Mutations in an antibody Fv directed at an HMA domain-containing protein

The binder covers a mostly helical surface of an HMA domain-containing protein, where acidic side chains lie alongside a small nonpolar patch and a lysine. All structures and binding outcomes described here come from computational prediction, and none has been measured.

Target sequence: MKTTITIRGTHCKACKALIEDVCSDFKEIASCTVDFATGKTDIEHTDELNWDELKREIESAGDYKVELAHNI

Starting Fv: VH: QVQLQQSGPRLVRPSQTLSLTCAISGDSIISNTYGWSWIRQSPSRGLEWLGRTYYKGRWYNEYAVSVKSRITVNPDTSRNQFTLQLNSVTPEDTALYYCARGPFPTSSPFFIYWGQGTLVTVSS VL: QSALTQPASVSGSPGQSITISCTGTSSYIEKRKSVTWYQQHPDKAPKVLLYYISFRPSGVSSRFSGSKSGNTASLTISGLQAEDQADYHCSSREGRYRLVFGGGTKLTVL

Modelled complex:
């Protein structure tokens, strides 16, 4: 399944690379693509993905704010 | 400017504890964005990351598998420094030891600031 | 035991291009974006050349470039110069929180 989220605080290619590297530690994520200019982030994942854990790990990696829809 | 200044003995007997100190100036050890690491270098094994300490609401440590049973990295916030303790040393622990500020949850994913290095010899 | 394998030495002549490899398993290289390259001159601490495989910090010459294919990350130095003679180290993450280095490569400029 594929979900699009917004990550605030991205501003460069290094931010993109860092966040995509964090995503690679989750076996439930098949791909993660960050647009650092807008914060738009496309994630291909299984329904077993723990969104709260992913949010926590991304936000702990830098000054980022992961915006999740309430129904995720 | 950030500077890391190392101190500690350069000769240690086998079975003793190797202890080194890294004093930080130009930055605070309590940082939301950096970790404080020890790295050593020897001709036979090259560079080896040994471990780090960092603060995220509380103090955390991570240690390399090869040394995790013998290593402790401790912060000292009152002196703005951190220490390496490596117990039960052998001659194979002879190396050039560096402290470094480096990668943990930051936009700076690499070791830019290094101490001057301390060559520690483990010999009887 | 290094989880990252580099050739022990590489040599080249001024003006040539050379490539230094860093090979690991899927978890160290293929799946990783946090692969870093360091240059180290004698009696000096390592200096970052590339991070996240191919990004250059400010002040690093564009002669240094990086790439990854499968389980191998590569550092390419174009237009070799005498001052490029140094040791080169790759590093990656072991799991989420640990770091590992390759064994290092001594570059000789002939």
């Amino acid at each position: 399944m594929k979900t699009t989220i917004t990550i605030r605080g991205t501003h460069c290619k290094a931010c993109k690379a860092l966040i995509e590297d964090v995503c690679s530690d989750f076996k439930e994520i098949a791909s993660c693509t960050v647009d650092f200019a807008t914060g738009k982030t496309d994630i291909e994942h299984t329904d077993e993905l723990n969104w709260d854990e992913l949010k926590r790990e991304i936000e702990s990696a830098g000054d980022y704010k992961v915006e999740l829809a309430h129904n995720i | 400017q950030v500077q890391l200044q190392q101190s500690g003995p350069r000769l240690v007997r086998p079975s003793q504890t190797l202890s080194l100190t890294c004093a930080i100036s130009g930055d605070s050890i309590i940082s939301n964005t950096y970790g404080w690491s020890w790295i050593r270098q020897s001709p036979s094994r090259g560079l080896e990351w040994l471990g780090r300490t960092y603060y995220k609401g509380r103090w955390y440590n991570e240690y390399a598998v090869s040394v995790k049973s013998r290593i402790t990295v401790n912060p000292d916030t009152s002196r703005n420094q951190f220490t390496l303790q490596l117990n039960s040393v052998t001659p194979e622990d002879t190396a050039l030891y560096y402290c470094a500020r480096g990668p943990f949850p930051t936009s700076s994913p690499f070791f830019i600031y290094w101490g001057q290095g301390t060559l520690v010899t483990v010999s009887s | 035991q290094s989880a990252l394998t580099q050739p022990a030495s590489v040599s080249g002549s001024p003006g040539q291009s050379i490539t230094i490899s860093c090979t690991g398993t899927s978890s160290y290289i293929e799946k990783r974006k946090s692969v870093t390259w360091y240059q180290q001159h004698p009696d000096k601490a390592p200096k970052v050349l590339l991070y996240y495989i191919s990004f250059r910090p400010s002040g690093v010459s564009s002669r240094f470039s990086g790439s990854k294919s499968g389980n191998t990350a590569s550092l390419t130095i174009s237009g070799l110069q005498a001052e490029d003679q140094a040791d080169y180290h790759c590093s990656s993450r072991e799991g989420r929180y640990r770091l590992v280095f390759g064994g290092g490569t001594k570059l000789t400029v002939l």

Binder residues are marked HC (heavy chain) or LC (light chain), and numbering is sequential along each chain, not by an antibody scheme. At the start, the first and third LC loops meet target Glu20, Asp21, Asp25 and Glu57, while the second covers target Lys13, Ala14, Ala17 and Leu18. The HC reaches target Ser60 and Ala61. Each mutant is built on and compared with the current lead, initially the starting Fv.

1. HC T106L/LC F55Q replaces a threonine that grazes target Leu18 and Ala61 and a phenylalanine that rests against target Lys13, Ala14 and Ala17. Predicted binding is reduced. The mutant cannot be placed reliably on the target, so its contacts are unknown. A polar glutamine may cover the alanine patch poorly, although the two mutations are not separated.

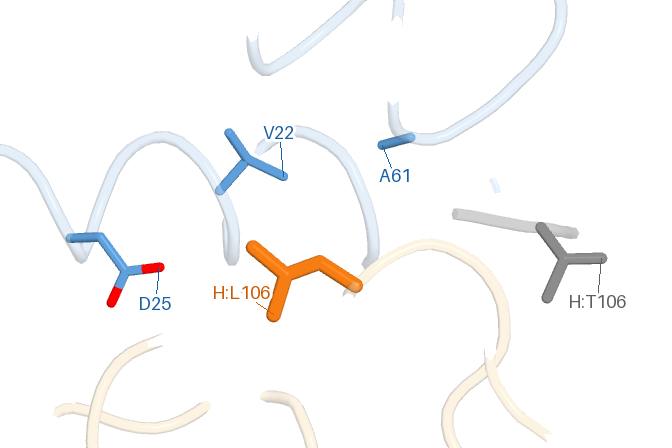
HC T106L is overlaid on the earlier design's pose near target Val22, Asp25 and Ala61, with the old side chain gray, the new one orange and target residues blue. These views use one predicted model apiece and draw its polar contacts as dashes; the description keeps to bonds found in a majority of the models.

2. LC R32Y/G95N changes an arginine that forms salt bridges with target Asp21 and Asp25 and a glycine in marginal contact with Asp25. The mutant ranks worse. No dependable binding geometry emerges. Loss of a positive charge facing the aspartates is a plausible cause, as is crowding by the asparagine.

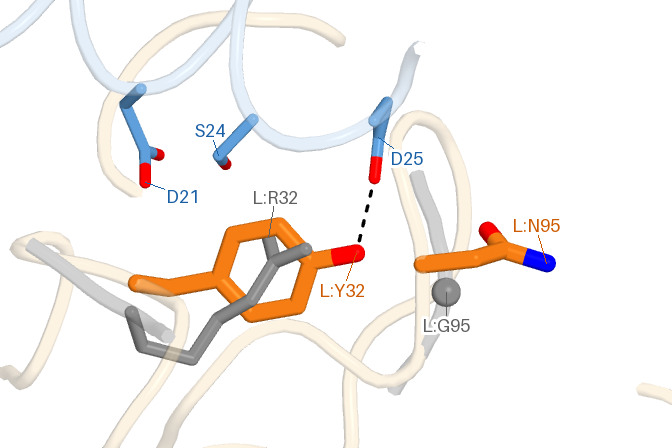
LC R32Y/G95N is shown with target Asp21, Ser24 and Asp25.

3. HC P105A/T106L alters a proline lying against target Ala61 and the adjacent threonine, which skims target Leu18 and Ala61. The pair is predicted to be harmless but brings no gain, and is not kept. HC Ala105 has no persistent contact, while HC Leu106 settles against target Leu18, so one nonpolar contact may compensate for another.

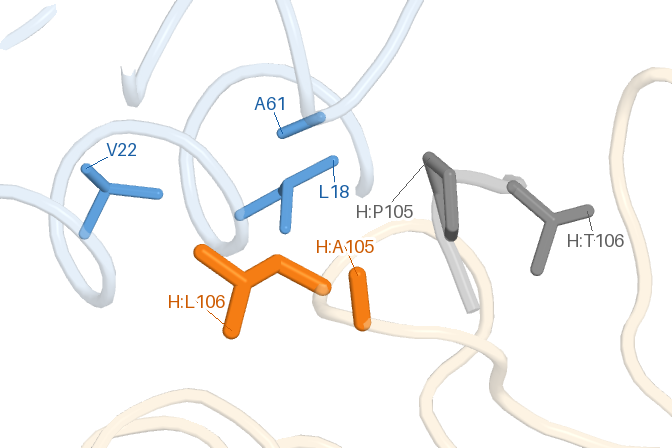
HC P105A/T106L appears with target Leu18, Val22 and Ala61, with the old binder overlaid on the new pose.

4. HC P105A/LC K31E removes the same proline from beside target Ala61 and reverses the charge of a lysine at the fringe of target Asp21 and Ser24. This is computed to be unfavorable, and the bound arrangement is uncertain. The acidic surface probably repels the glutamate, though the proline may also be missed when HC Leu106 is absent.

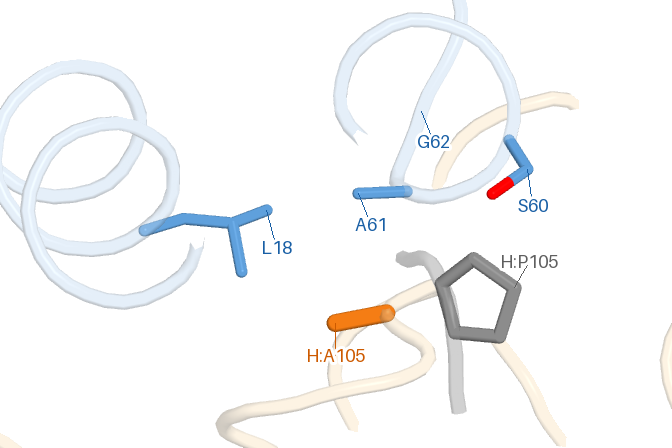
HC P105A is shown near target Leu18, Ser60, Ala61 and Gly62.

5. LC K33V/R96L replaces two basic residues. LC Lys33 lies along target Glu20 and Asp21, pairing with the former and hydrogen-bonding to the latter through its own backbone, while LC Arg96 contacts target Asp25 and forms a salt bridge with Glu57. Predicted binding is reduced, with no trustworthy model of the complex. Aliphatic side chains cannot pair with carboxylates, which likely explains the decline.

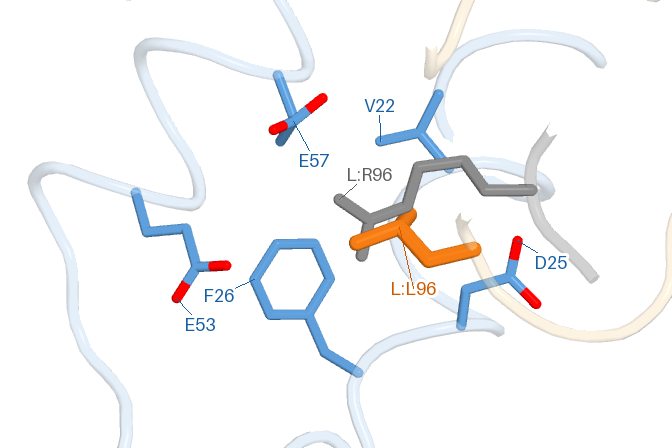
LC R96L is drawn among target Val22, Asp25, Phe26, Glu53 and Glu57.

6. In LC R93Y/Y97N, the original arginine forms a salt bridge with target Asp21, and the original tyrosine hydrogen-bonds to target Glu57. This mutant ranks worse, and its placement is unresolved. The new tyrosine lacks the charge, and the asparagine may be too short to reach the glutamate.

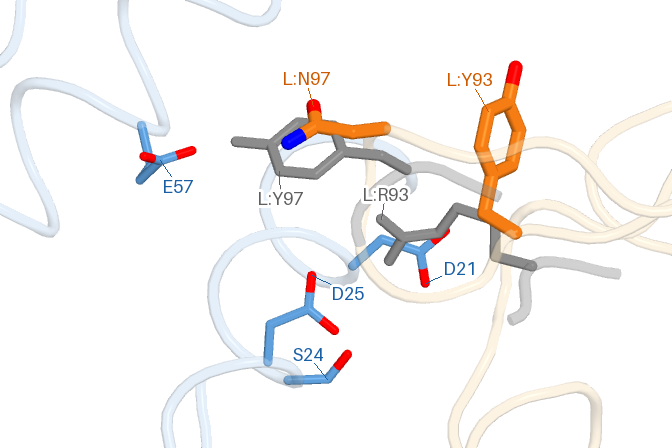
LC R93Y/Y97N is shown with target Asp21, Ser24, Asp25 and Glu57.

7. HC F104R/LC F55I exchanges two phenylalanines, the first without a stable target contact and the second covering target Lys13, Ala14 and Ala17. Predicted binding is improved, and the mutant becomes the current lead. HC Arg104 brushes target Ser60, and LC Ile55 stays against target Lys13 and Ala14. Added positive charge may suit this acidic target while isoleucine preserves nonpolar cover, but neither mutation can be credited alone.

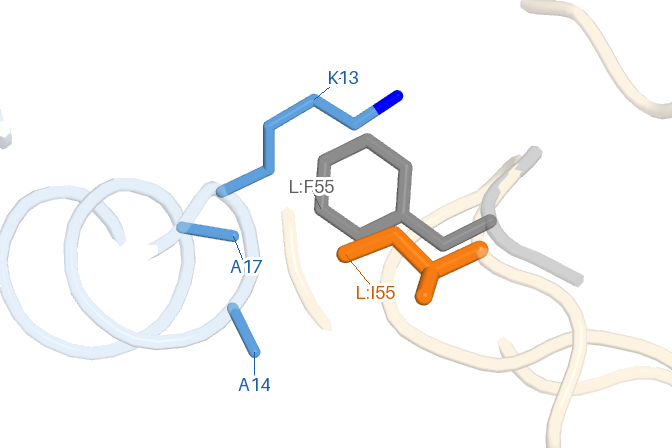
LC F55I appears beside target Lys13, Ala14 and Ala17.

8. LC Y52T/I55M changes the tyrosine over target Ala17 and Leu18 and the isoleucine over target Lys13 and Ala14. The combination is predicted to be very harmful. Its contacts cannot be assigned with confidence. Threonine is probably too small to cover the patch as the ring does, and flexible methionine may fit less snugly.

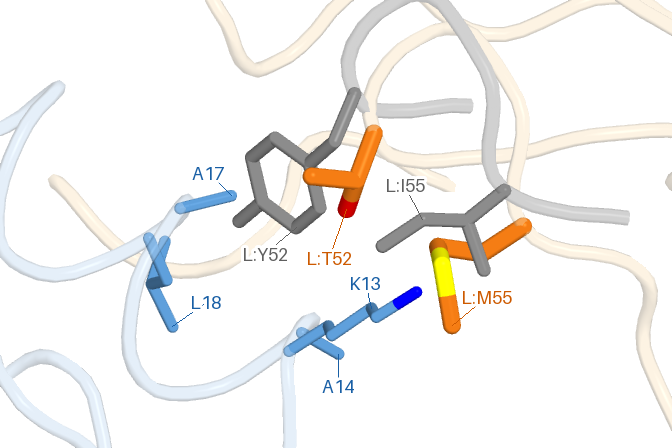
LC Y52T/I55M is shown with target Lys13, Ala14, Ala17 and Leu18.

9. LC I55W/R93W puts tryptophan in place of the isoleucine against target Lys13 and Ala14 and of the arginine that now bridges target Asp21 and Asp25. The mutant ranks far worse and yields no reliable complex. Lost charge pairing, excess bulk or both could be responsible.

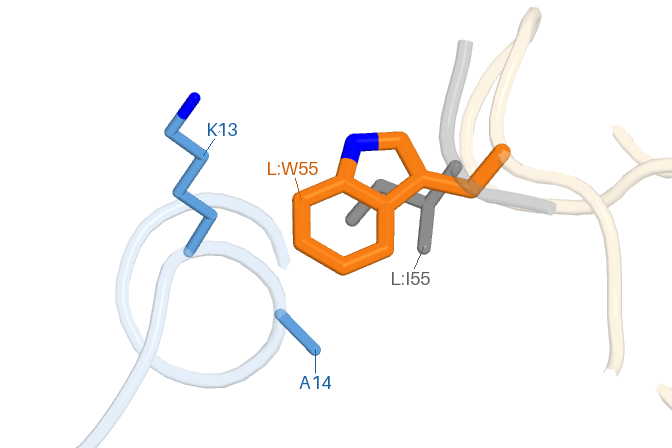
LC I55W is drawn next to target Lys13 and Ala14.

10. LC S54D/G95A replaces a serine with no lasting target contact and the glycine that grazes target Asp25. The pair is computed to be strongly favorable and is carried into the current lead. LC Asp54 forms a salt bridge with target Lys13, while LC Ala95 makes no regular contact. LC Arg32 loses its bridge to target Asp21, and LC Arg96 its contacts with target Asp25 and Glu53. Engaging target Lys13 may outweigh these losses, though alanine could also help by stiffening its loop.

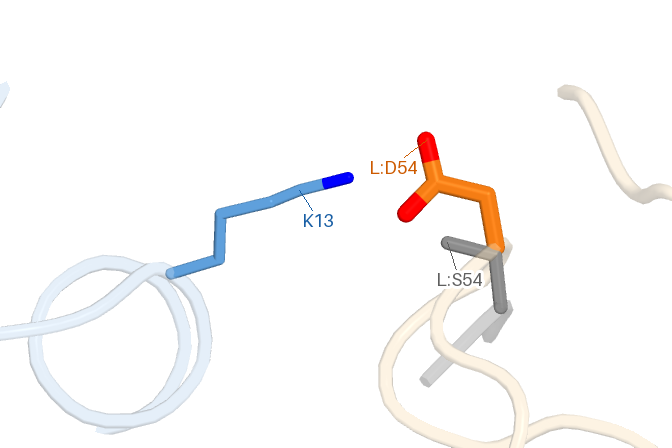
LC S54D is shown with target Lys13.

11. HC W59Q/S107T changes two residues that do not consistently touch the target. Predicted binding is essentially unchanged, so the current lead stands. HC Gln59 remains out of contact, HC Thr107 just reaches target Ala61, and HC Thr106 gains a hydrogen bond to that alanine's backbone. Both mutated positions appear peripheral.

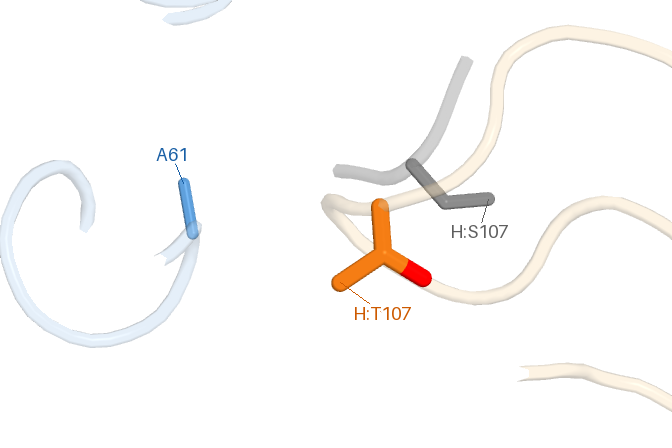
HC S107T appears near target Ala61.

12. HC K56R/LC Y28D alters a lysine now only lightly touching target Ser60 and a tyrosine with no stable target contact. Predicted binding is sharply reduced. HC Arg56 keeps the light contact and LC Asp28 gains none, so the contacts do not explain the result. Longer-range repulsion between the aspartate and the acidic surface is one possibility.

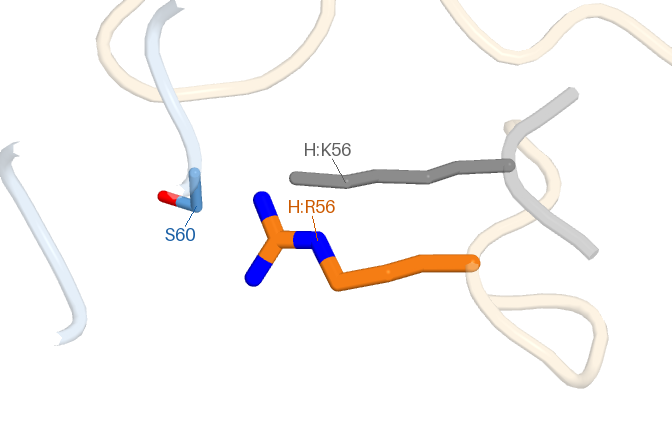
HC K56R is shown beside target Ser60.

13. HC K56R/LC I29F combines the same mutation beside target Ser60 with replacement of an isoleucine that has no sustained target contact. The mutant ranks better and becomes the current lead. Neither new side chain adds a contact. However, LC Lys31 now hydrogen-bonds to the backbone of target Ile29, and LC Arg96 regains target Asp25 and Glu53, while HC Thr106 loses its packing against target Ala61. The phenylalanine may act indirectly by repositioning the LC loops. Since mutant 12 shares HC K56R, the gap between the two traces to their LC mutations.

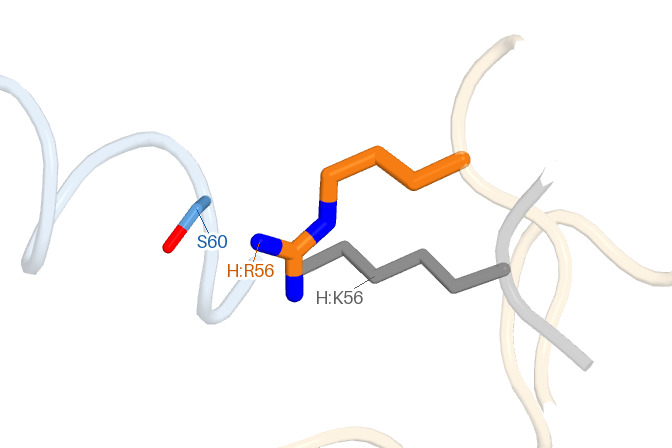
HC K56R is drawn with target Ser60.

14. LC Y28F/S34T changes a tyrosine that now leans on target Asp25 and a serine that hydrogen-bonds to target Asp21 through both backbone and side chain. The result is computed to be strongly unfavorable. LC Thr34 retains those bonds, but LC Phe28 only skims target Asp25, and LC Lys33 loses target Ala17. Meanwhile, HC Arg56 gains a hydrogen bond to target Ser60, and LC Arg32 a salt bridge with target Asp21. These mixed shifts hardly account for so large a drop, although the missing hydroxyl or added methyl may disturb the loop's fit.

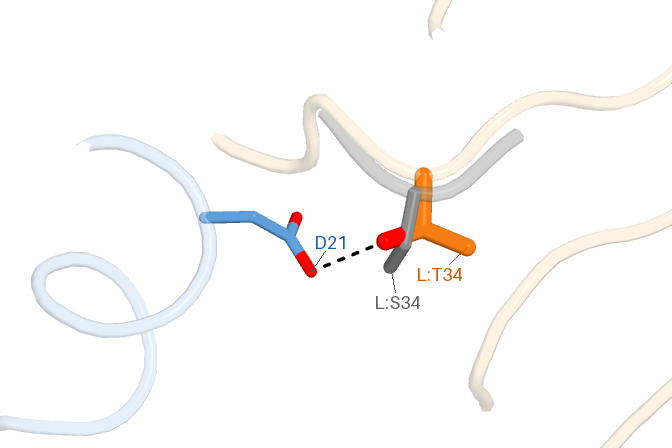
LC S34T is shown with target Asp21.

15. HC T106H/LC D54Y replaces a threonine in faint contact with target Asp21, Val22, Glu57 and Ala61 and the aspartate paired with target Lys13. The mutant ranks about the same and is not adopted. HC His106 fits against target Val22 and Ala61 and hydrogen-bonds to Glu57, LC Tyr54 lies along target Lys13, and LC Lys31 picks up target Ala30. These contacts may offset the lost salt bridge.

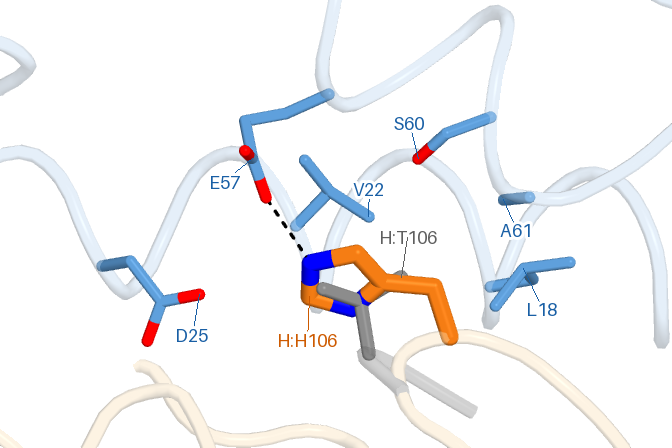
HC T106H appears among target Leu18, Val22, Asp25, Glu57, Ser60 and Ala61.

The best design overall is mutant 13, carrying HC K56R/F104R and LC I29F/S54D/F55I/G95A. It ranks far better than the starting Fv, and its interface is predicted with confidence.

Final Fv: VH: QVQLQQSGPRLVRPSQTLSLTCAISGDSIISNTYGWSWIRQSPSRGLEWLGRTYYRGRWYNEYAVSVKSRITVNPDTSRNQFTLQLNSVTPEDTALYYCARGPRPTSSPFFIYWGQGTLVTVSS VL: QSALTQPASVSGSPGQSITISCTGTSSYFEKRKSVTWYQQHPDKAPKVLLYYIDIRPSGVSSRFSGSKSGNTASLTISGLQAEDQADYHCSSREARYRLVFGGGTKLTVL

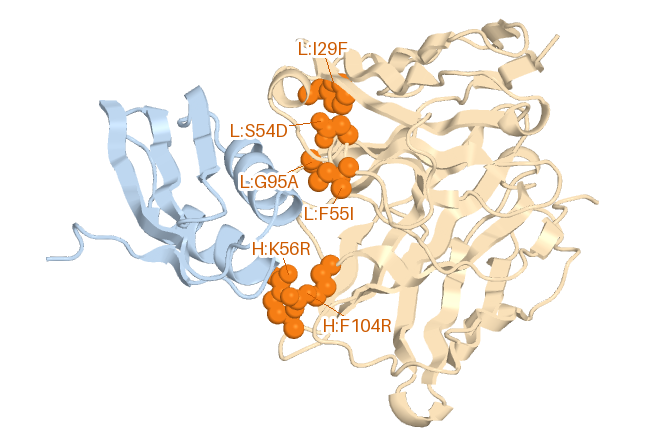
The whole final complex shows the target in pale blue and the binder in pale orange, with side chains that differ from the start as orange spheres.

Against this target, the predictions favor an interface carried by the LC, with long basic side chains facing the acidic residues. LC Arg32 pairs with target Asp25, LC Lys33 with Glu20, LC Arg93 with Asp21 and Asp25, and LC Arg96 with Glu53 and Glu57. Hydrogen-bond donors add to these, with LC Ser34 reaching target Asp21, LC Tyr97 target Glu57, and HC Arg104 the backbone of target Ser60. The favored designs also have an aromatic LC Tyr52 over target Ala17 and Leu18, a nonpolar LC Ile55 over target Lys13 and Ala14, and a residue at LC 54 that engages target Lys13, either aspartate or possibly tyrosine.

The predictions disfavor removing the basic residues, placing acids at LC 28 or 31, shrinking LC Tyr52, putting glutamine, methionine or tryptophan at LC 55, and even the conservative pair LC Y28F/S34T. Because every mutant carries two mutations, these preferences for individual positions remain inferences.